Biochemist: The target is a GatB/YqeY domain-containing protein from the unclassified Parcubacteria group: MSLKQKIQEDLNSALKARENLKRVVLSSLLSAIHNKEIEKRTIQKLQEAAELTDEEIIKVIQTEIKKRKQAIELYEKGNRPELAKKEKEEMDILLKYILI

The starting antibody Fv, with heavy (HC) and light (LC) chains each numbered sequentially, is: VH: QVQLQQSGTELMRPGASVKISCKAFGYTEKYELYNWMKQRPGQGLDWIGYIFPDLNIKTNNRKFKGKATLTVDRSSSTAYMELSSLTSEDSAVYYCARGYYYGVPDNYWGQGTLVTVSA VL: DIVLTQSPTYLAVSLGQRATISCRASESNENMYGDALHWYQQKPGQPPKLLIYRADRLASGIPARFSGSGSRTDFTLTINPVETDDVATYYCQQIDVHQQTFGSGTKLEIK

The two are predicted to dock like this:
């Protein structure tokens, strides 16, 4: 099973379990993956669907983690701990795909 | 392919601090995560924390907050753990381990560093 | 905190027989790949060595006589057949973003 398929299965499970934050994060991650697949096909002029490898998907996940880390730092500096907490919770969801 | 070499045995007095090194040799992994574990003689393993330098993320086990400080020098591929305010309860073997890769953990362990704190 | 309870603490098995080691978690913890539970072997004077990851996946270079099973809170390491090289202490481990815990260990001996 590919990493993309596993993320999709986790999204479906989050929908069934009504885990709203997890659902939003994974949906956003799949959108980011899709956008990279479009970019890969266009840049490489591939004739068939250009799916990301699992290694490429990990790079997308790392980018999404870094965005949330930067947001946490900004919210803490701006004395917005409630927003920093939400970003940390989102970051933790993404971290589970890298920390095994 | 990856090898972790830890600094040597440390004989310490109570109240002192010690800094243990863990240098990585071999091919540099894109997903560098360093874990640290404590093992007292004849006992099991306690997780101290991890540091993920590429993401600027580190997390300590609550039991070790204020006791252990984790850092990495990325230019030398060396992780460090500093233990402060040493007591006899800190006498143990300390291990560093490199880091899990997605789906299949790459689990490389250092040889361990013995820290002995005199009474 | 998640507590991992291993049983038995000590296990004596005849050469060629099956050894079964249990690990029970106080609550379940799953990552995107399933249960985040791993098994290690440790011999005196050596660091731990990974045997089984994600409950049932054999680590690279580990003999097929090692296997893992279970899910959620109940996990089992099986060694079949037991060989002299298997004399060691075995630990289960659970991994999460903010917490990693090890079981108390099971010491395997040959009868």
């Amino acid at each position: 099973m590919s990493l993309k398929q596993k993320i999709q299965e986790d999204l479906n499970s989050a929908l069934k379990a009504r885990e709203n934050l997890k659902r939003v994060v994974l949906s956003s991650l799949l959108s980011a993956i899709h956008n990279k697949e479009i970019e890969k096909r266009t840049i490489q002029k591939l004739q068939e669907a250009a799916e990301l490898t699992d290694e490429e998907i990990i790079k997308v996940i790392q980018t999404e983690i870094k965005k949330r880390k930067q947001a946490i730092e900004l919210y803490e500096k701006g004395n917005r701990p409630e927003l920093a907490k939400k970003e940390k919770e989102e970051m933790d969801i993404l971290l589970k795909y890298i920390l095994i | 392919q990856v090898q972790l070499q830890q600094s040597g045995t440390e004989l310490m007095r109570p109240g002192a601090s010690v800094k243990i090194s863990c240098k990585a040799f071999g091919y540099t992994e894109k997903y560098e995560l360093y874990n640290w574990m404590k093992q007292r003689p004849g006992q099991g393993l306690d997780w101290i924390g991890y540091i993920f330098p590429d993401l600027n993320i580190k997390t300590n086990n609550r039991k070790f907050k204020g006791k252990a400080t984790l850092t990495v020098d990325r230019s030398s591929s060396t992780a460090y753990m500093e233990l402060s305010s040493l007591t006899s309860e800190d006498s143990a073997v300390y291990y560093c381990a490199r880091g899990y890769y997605y789906g299949v953990p790459d689990n490389y362990w250092g040889q361990g560093t013995l820290v002995t704190v005199s009474a | 905190d998640i507590v991992l309870t291993q049983s038995p603490t000590y296990l004596a098995v005849s050469l060629g027989q099956r050894a079964t080691i249990s690990c029970r978690a106080s609550e379940s913890n799953e990552n995107m790949y399933g249960d985040a539970l791993h098994w290690y072997q440790q011999k005196p004077g050596q660091p731990p060595k990974l045997l089984i990851y994600r409950a049932d996946r054999l680590a690279s270079g580990i003999p097929a006589r090692f296997s893992g099973s279970g899910s959620r809170t109940d996990f089992t390491l099986t060694i079949n057949p037991v060989e002299t090289d298997d004399v060691a202490t075995y630990y289960c481990q659970q991994i999460d973003v903010h917490q990693q815990t090890f079981g108390s260990g099971t010491k395997l001996e040959i009868k």

Structural biologist: Every structure and effect here is a model's prediction, with no binding measurements behind it.

Biochemist: The first trial pairs HC Gly103Glu with LC Asp96Arg. The glycine grazes target Ile100, and the aspartate forms a salt bridge with target Lys96. What happens?

Structural biologist: Predicted binding is about the same, so the starting design remains the incumbent. Glutamate still grazes Ile100, while arginine gives up the bridge, which may therefore be dispensable.

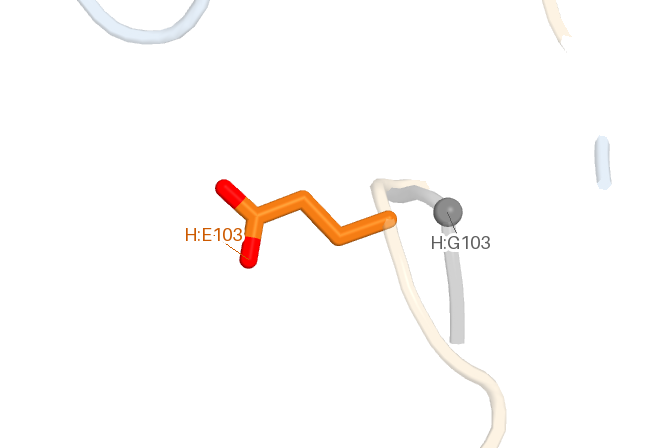
HC Gly103Glu, old binder overlaid on the new pose, with old side chain gray and new orange; target residues, blue elsewhere, are too distant to draw. Each close-up shows one of several predicted models, with close polar atoms joined by dashes; the text goes by what most predictions agree on, which may be fewer bonds.

Biochemist: What about HC Tyr31Gln and Tyr102Phe with LC Asn29Thr and Ile95Leu? On the target, the first tyrosine meets Gln62 and the second Leu3 and Ile58; the asparagine brushes Lys96, the isoleucine Leu99 and Ile100.

Structural biologist: This is a far poorer predicted binder. No reliable pose emerges, so contacts cannot explain why.

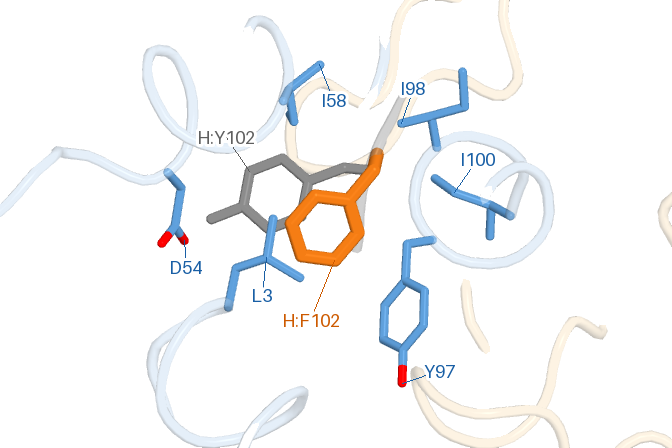
HC Tyr102Phe, with target Leu3, Asp54 and Ile58.

Biochemist: HC Phe52Ile and LC Tyr33Ile remove rings resting on target Ile98 and Ile100, respectively. How does that fare?

Structural biologist: It is predicted to bind better and becomes the incumbent. HC Ile52 skims target Leu95 and Leu99, while LC Ile33 makes no lasting contact. Smaller side chains might ease crowding, but the contacts offer no clear explanation.

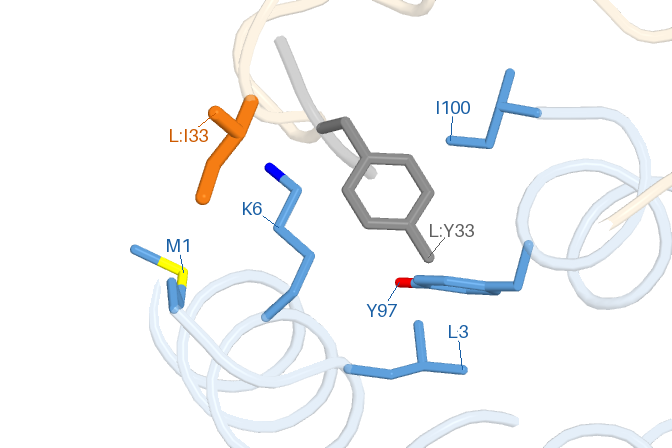
LC Tyr33Ile, with target Leu3, Tyr97 and Ile100.

Biochemist: And HC Tyr31Gln with LC Asn31Tyr? The tyrosine lies against target Gln62; the asparagine just reaches target Lys22 and Lys96.

Structural biologist: Predicted binding hardly moves, and neither is kept. Glutamine hydrogen-bonds to Gln62 and the new tyrosine leans on both lysines, without evident net benefit.

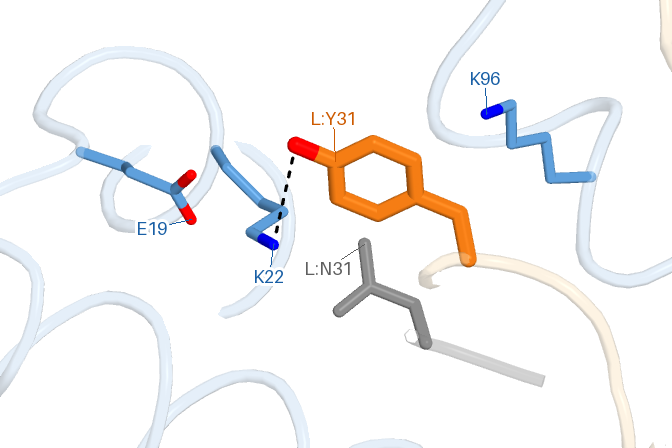
LC Asn31Tyr, with target Lys22 and Lys96, old binder overlaid on the new pose.

Biochemist: Next come HC Leu55Asp and LC Asn31Leu, Ile33Trp and Val97Ile. The leucine covers target Ile65 and Lys66, the asparagine grazes target Lys22 and Lys96, the isoleucine has no steady partner, and the valine contacts target Asp92, Leu95, Lys96 and Leu99.

Structural biologist: Together they are expected to hurt. LC Ile97 retains those partners and the other LC replacements add packing, but HC Asp55 loses target Ile65. Putting charge on that hydrophobic spot may outweigh the gains.

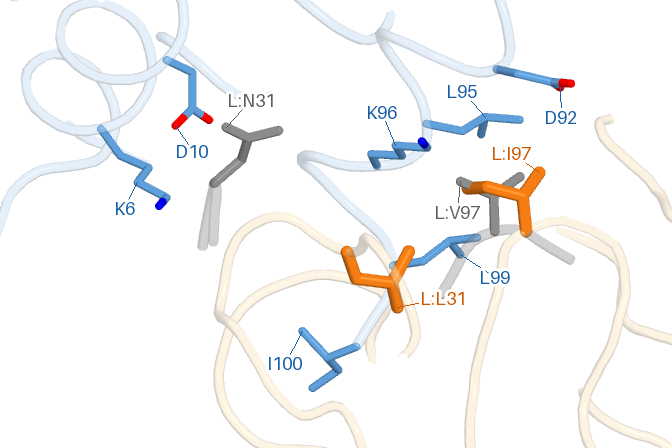
LC Val97Ile and Asn31Leu, with target Leu95, Lys96 and Leu99.

Biochemist: Consider HC Ile57Arg and LC Asn29Tyr, where the isoleucine sits on target Leu95 and the asparagine brushes target Lys96.

Structural biologist: Predicted binding is weaker. Arginine forms a salt bridge with target Asp92 and tyrosine meets Lys96, but the pose shifts. HC Tyr50 leaves target Leu99 and LC His98 loses its hydrogen bond to Asp92, so the rearrangement probably costs more than it gains.

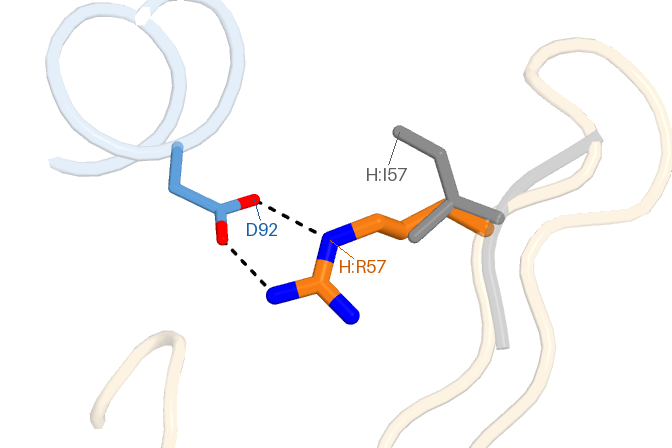
HC Ile57Arg, with target Asp92, old binder overlaid on the new pose.

Biochemist: What if HC Leu55Asp accompanies HC Ile57Tyr? The leucine contacts target Ile65 and Lys66, the isoleucine target Leu95.

Structural biologist: That design is predicted to bind far more weakly and has no trustworthy pose. Plausibly, this helical surface suits aliphatic side chains better than a charge and a bulky ring.

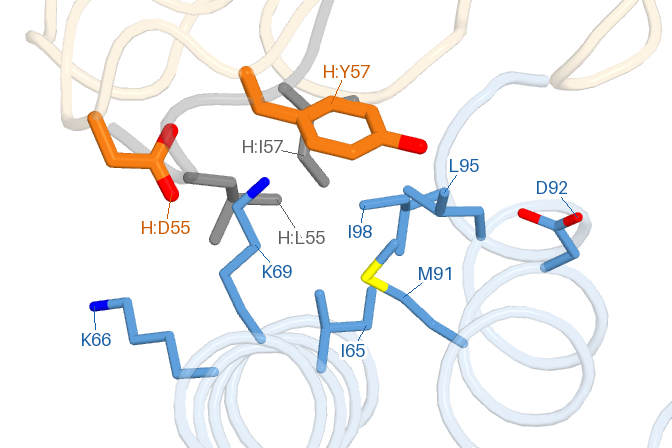
HC Ile57Tyr and Leu55Asp overlaid on the earlier pose, with target Ile65, Lys66 and Leu95.

Biochemist: How about HC Tyr102Asn and LC Val97Phe? The tyrosine spans target Leu3, Asp54 and Ile58; the valine nestles among target Asp92, Leu95, Lys96 and Leu99.

Structural biologist: They are expected to hurt badly. Asparagine only skims Asp54 and Ile58, while phenylalanine loses Leu95 and Leu99. Both shed hydrophobic contact, and the ring may be too large for valine's niche.

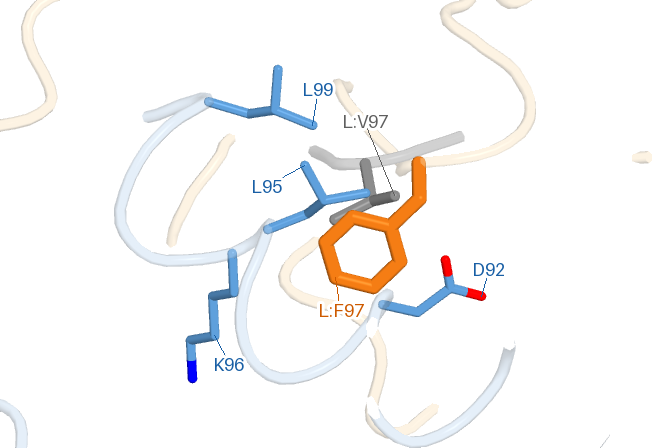
LC Val97Phe, with target Asp92, Leu95, Lys96 and Leu99.

Biochemist: HC Tyr102Ser replaces that same tyrosine, alongside LC Met32Ser, whose methionine touches target Tyr97. The result?

Structural biologist: Predicted binding is essentially unchanged, so the incumbent stays. LC Ser32 loses contact, but HC Ser102 keeps target Ile58 and gains a backbone-to-backbone hydrogen bond with target Ile98, which may offset the missing ring.

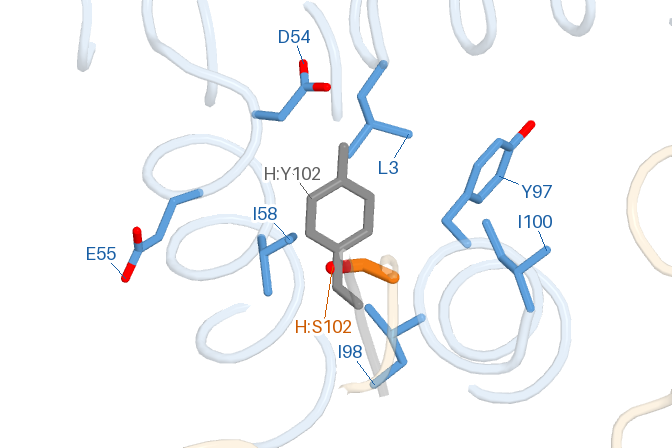
HC Tyr102Ser, with target Leu3, Ile58 and Ile98.

Biochemist: Now HC Tyr31Gln joins LC Asn31His, altering the packing on target Gln62 and the faint contact with target Lys22 and Lys96.

Structural biologist: It is a comparable predicted binder and is not kept. Glutamine grazes Gln62, and histidine target Lys6 and Lys96, suggesting tolerant positions.

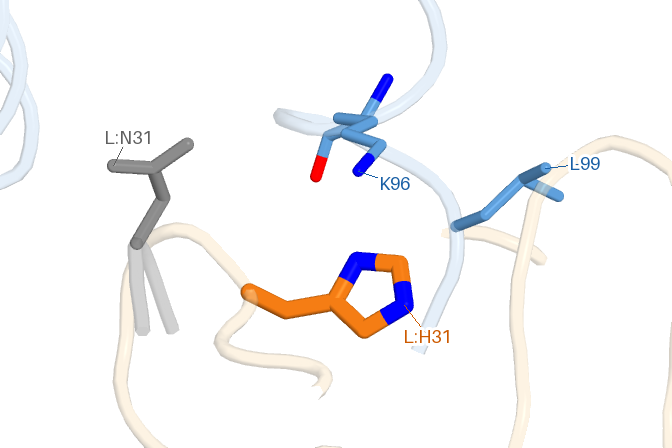
LC Asn31His, with target Lys96 and Leu99, old binder overlaid on the new pose.

Biochemist: Take HC Leu33Ile, Tyr50Ile and Tyr101Arg with LC Asn29Val. HC Leu33 brushes target Leu99, and HC Tyr50 presses on it. HC Tyr101 hydrogen-bonds to target Gln62 and contacts target Ile98; the asparagine skims target Lys96.

Structural biologist: Predicted binding is much weaker, with no dependable pose. Removing rings and adding charge beside Ile98 and Leu99 could be responsible, though no mutation is isolated.

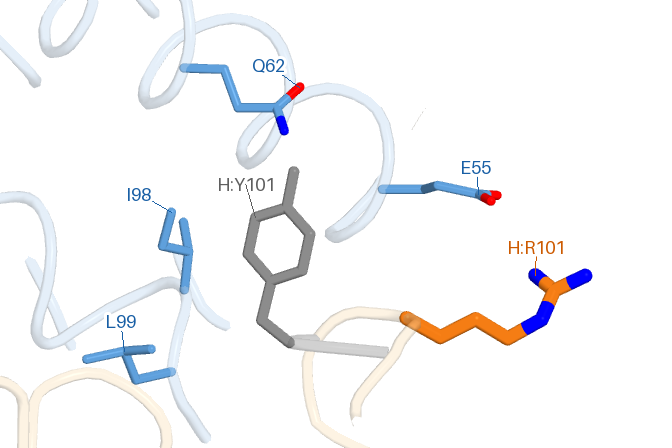
HC Tyr101Arg overlaid on the earlier pose, with target Gln62, Ile98 and Leu99.

Biochemist: And HC Tyr31Lys with HC Asp54Asn? The tyrosine rests on target Gln62, and the aspartate just reaches target Lys66.

Structural biologist: They are expected to make little difference and are dropped. Lysine lies along target Ile58 and Gln62, its hydrocarbon stem perhaps replacing the ring, while asparagine remains peripheral.

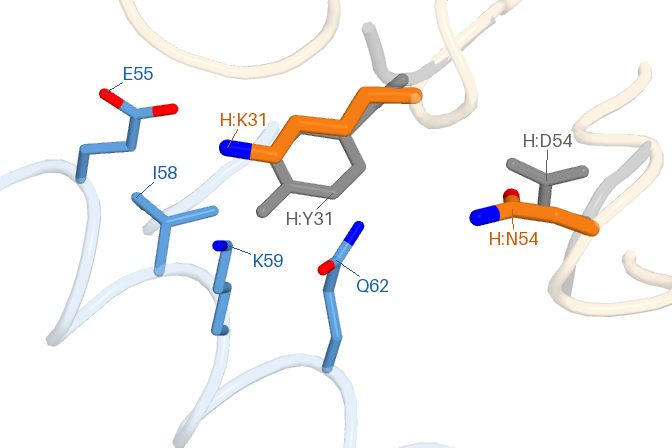
HC Tyr31Lys and Asp54Asn, with target Ile58 and Gln62.

Biochemist: What of HC Leu33Tyr and Tyr101Leu? The leucine grazes target Leu99; the tyrosine contacts target Ile98 and hydrogen-bonds to target Gln62.

Structural biologist: This design is predicted to bind more tightly and becomes the incumbent. Both new residues pack against Leu99, HC Leu101 retains Ile98, and HC Tyr102 gains a backbone hydrogen bond to Ile98. A closer fit around this hydrophobic tail probably repays the lost Gln62 bond.

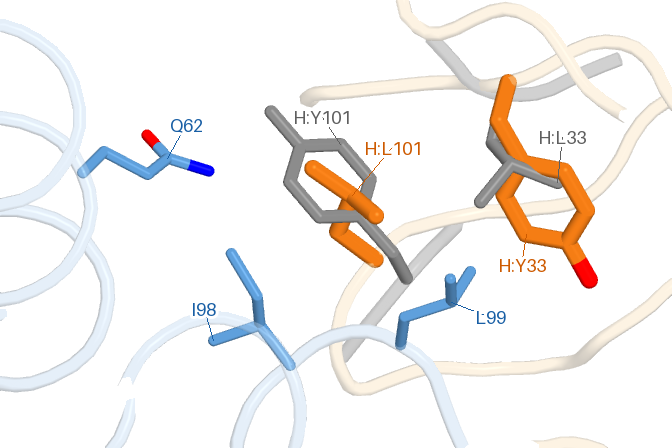
HC Tyr101Leu and Leu33Tyr, with target Gln62, Ile98 and Leu99.

Biochemist: Next are HC Asp54Ser, Asn56Asp and Gly103Tyr with LC Ile33Tyr. The aspartate brushes target Lys66, the asparagine has a backbone hydrogen bond with target Lys69, the glycine lacks a steady partner, and the isoleucine now touches target Tyr97.

Structural biologist: Predicted binding is stronger, and all four carry forward. HC Ser54 hydrogen-bonds to target Gln62, HC Asp56 adds a salt bridge to Lys69, and HC Tyr103 covers target Ile58. The restored LC Tyr33 merely grazes target Lys6. The HC contacts seem the likelier cause, but their shares cannot be separated.

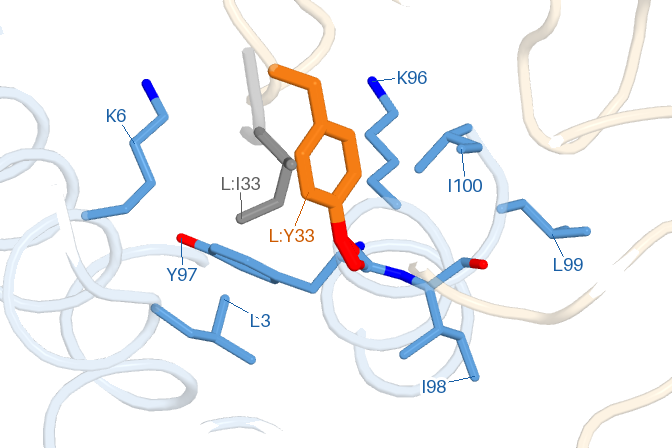
LC Ile33Tyr, with target Lys6 and Tyr97.

Biochemist: How does HC Tyr102Ser do with HC Asp106Lys? The tyrosine contacts target Leu3 and Ile58 and hydrogen-bonds to target Asp54 and Ile98; the aspartate has no lasting contact.

Structural biologist: The pair is expected to hurt. Serine retains only the backbone bond to Ile98, and lysine finds no partner. That bond already exists this time, so perhaps nothing offsets the lost ring, although the charge reversal could also matter.

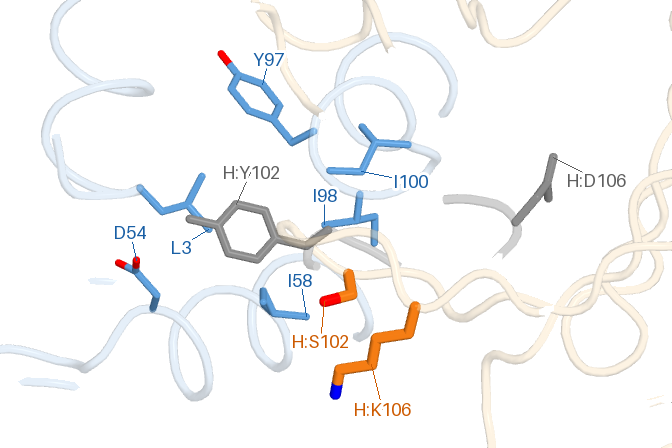
HC Tyr102Ser and Asp106Lys, with target Leu3, Asp54, Ile58 and Ile98.

Biochemist: And HC Leu101Ile with LC Arg54Asn? The leucine lies on target Ile98 and Leu99, the arginine on target Ile100.

Structural biologist: That makes a poorer predicted binder. Isoleucine loses Leu99 and asparagine scarcely reaches Ile100. A looser hold on the tail may outweigh new LC contacts elsewhere.

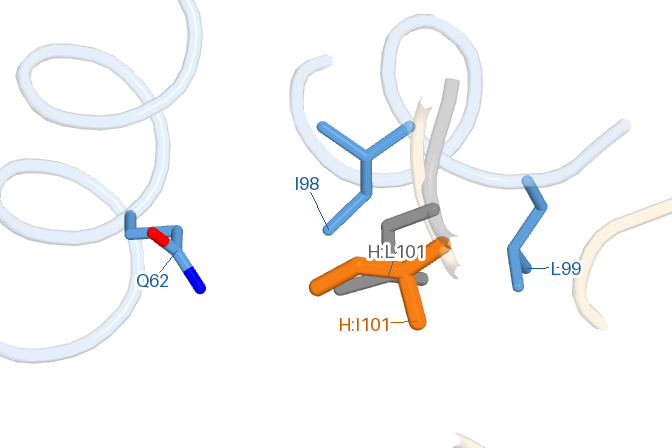
HC Leu101Ile, with target Gln62, Ile98 and Leu99.

Biochemist: What about HC Ile52Leu and LC Asp96His? The isoleucine now sits against target Leu99, and the aspartate skims target Lys96.

Structural biologist: The variant is predicted to bind far worse. Both replacements keep those contacts, while HC Ser54 loses its hydrogen bond to target Gln62. That hardly explains so large a drop.

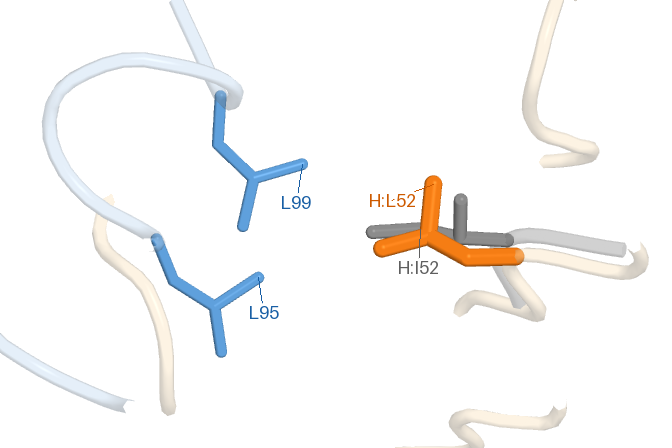
HC Ile52Leu, with target Leu95 and Leu99.

Biochemist: Which design is best overall?

Structural biologist: The incumbent, with HC Leu33Tyr, Phe52Ile, Asp54Ser, Asn56Asp, Tyr101Leu and Gly103Tyr and the original LC. It has a confidently modelled interface and is predicted to bind far better than the start: VH: QVQLQQSGTELMRPGASVKISCKAFGYTEKYEYYNWMKQRPGQGLDWIGYIIPSLDIKTNNRKFKGKATLTVDRSSSTAYMELSSLTSEDSAVYYCARGYLYYVPDNYWGQGTLVTVSA VL: DIVLTQSPTYLAVSLGQRATISCRASESNENMYGDALHWYQQKPGQPPKLLIYRADRLASGIPARFSGSGSRTDFTLTINPVETDDVATYYCQQIDVHQQTFGSGTKLEIK

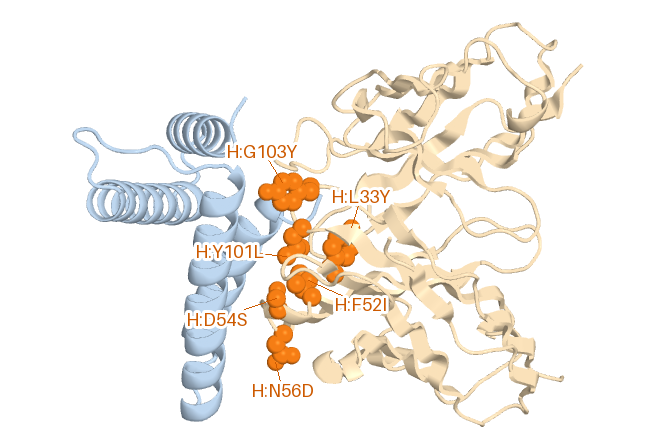
The final complex, target pale blue and binder pale orange, with side chains that differ from the start as orange spheres.

Biochemist: So what does this target want from a binder?

Structural biologist: The predictions favor snug, largely nonpolar packing around target Ile98, Leu99 and Ile100, supplied by HC Tyr50, Ile52 and Leu101 with LC Ile95 and Arg54. Along the helices, they favor aliphatic residues at HC 55, HC 57 and LC 97, and tyrosines at HC 102 and 103 over target Ile58. The preferred polar partners are HC Ser54 for target Gln62, HC Asp56 for target Lys69 and LC His98 for target Asp92. Position 31 on either chain looks tolerant.

Because mutations come in groups, the cautions are inferences: avoid charge at HC 55, 57 or 101, a large ring at LC 97, and new contacts that displace existing packing. Even exchanging leucine and isoleucine beside target Leu99 may be costly.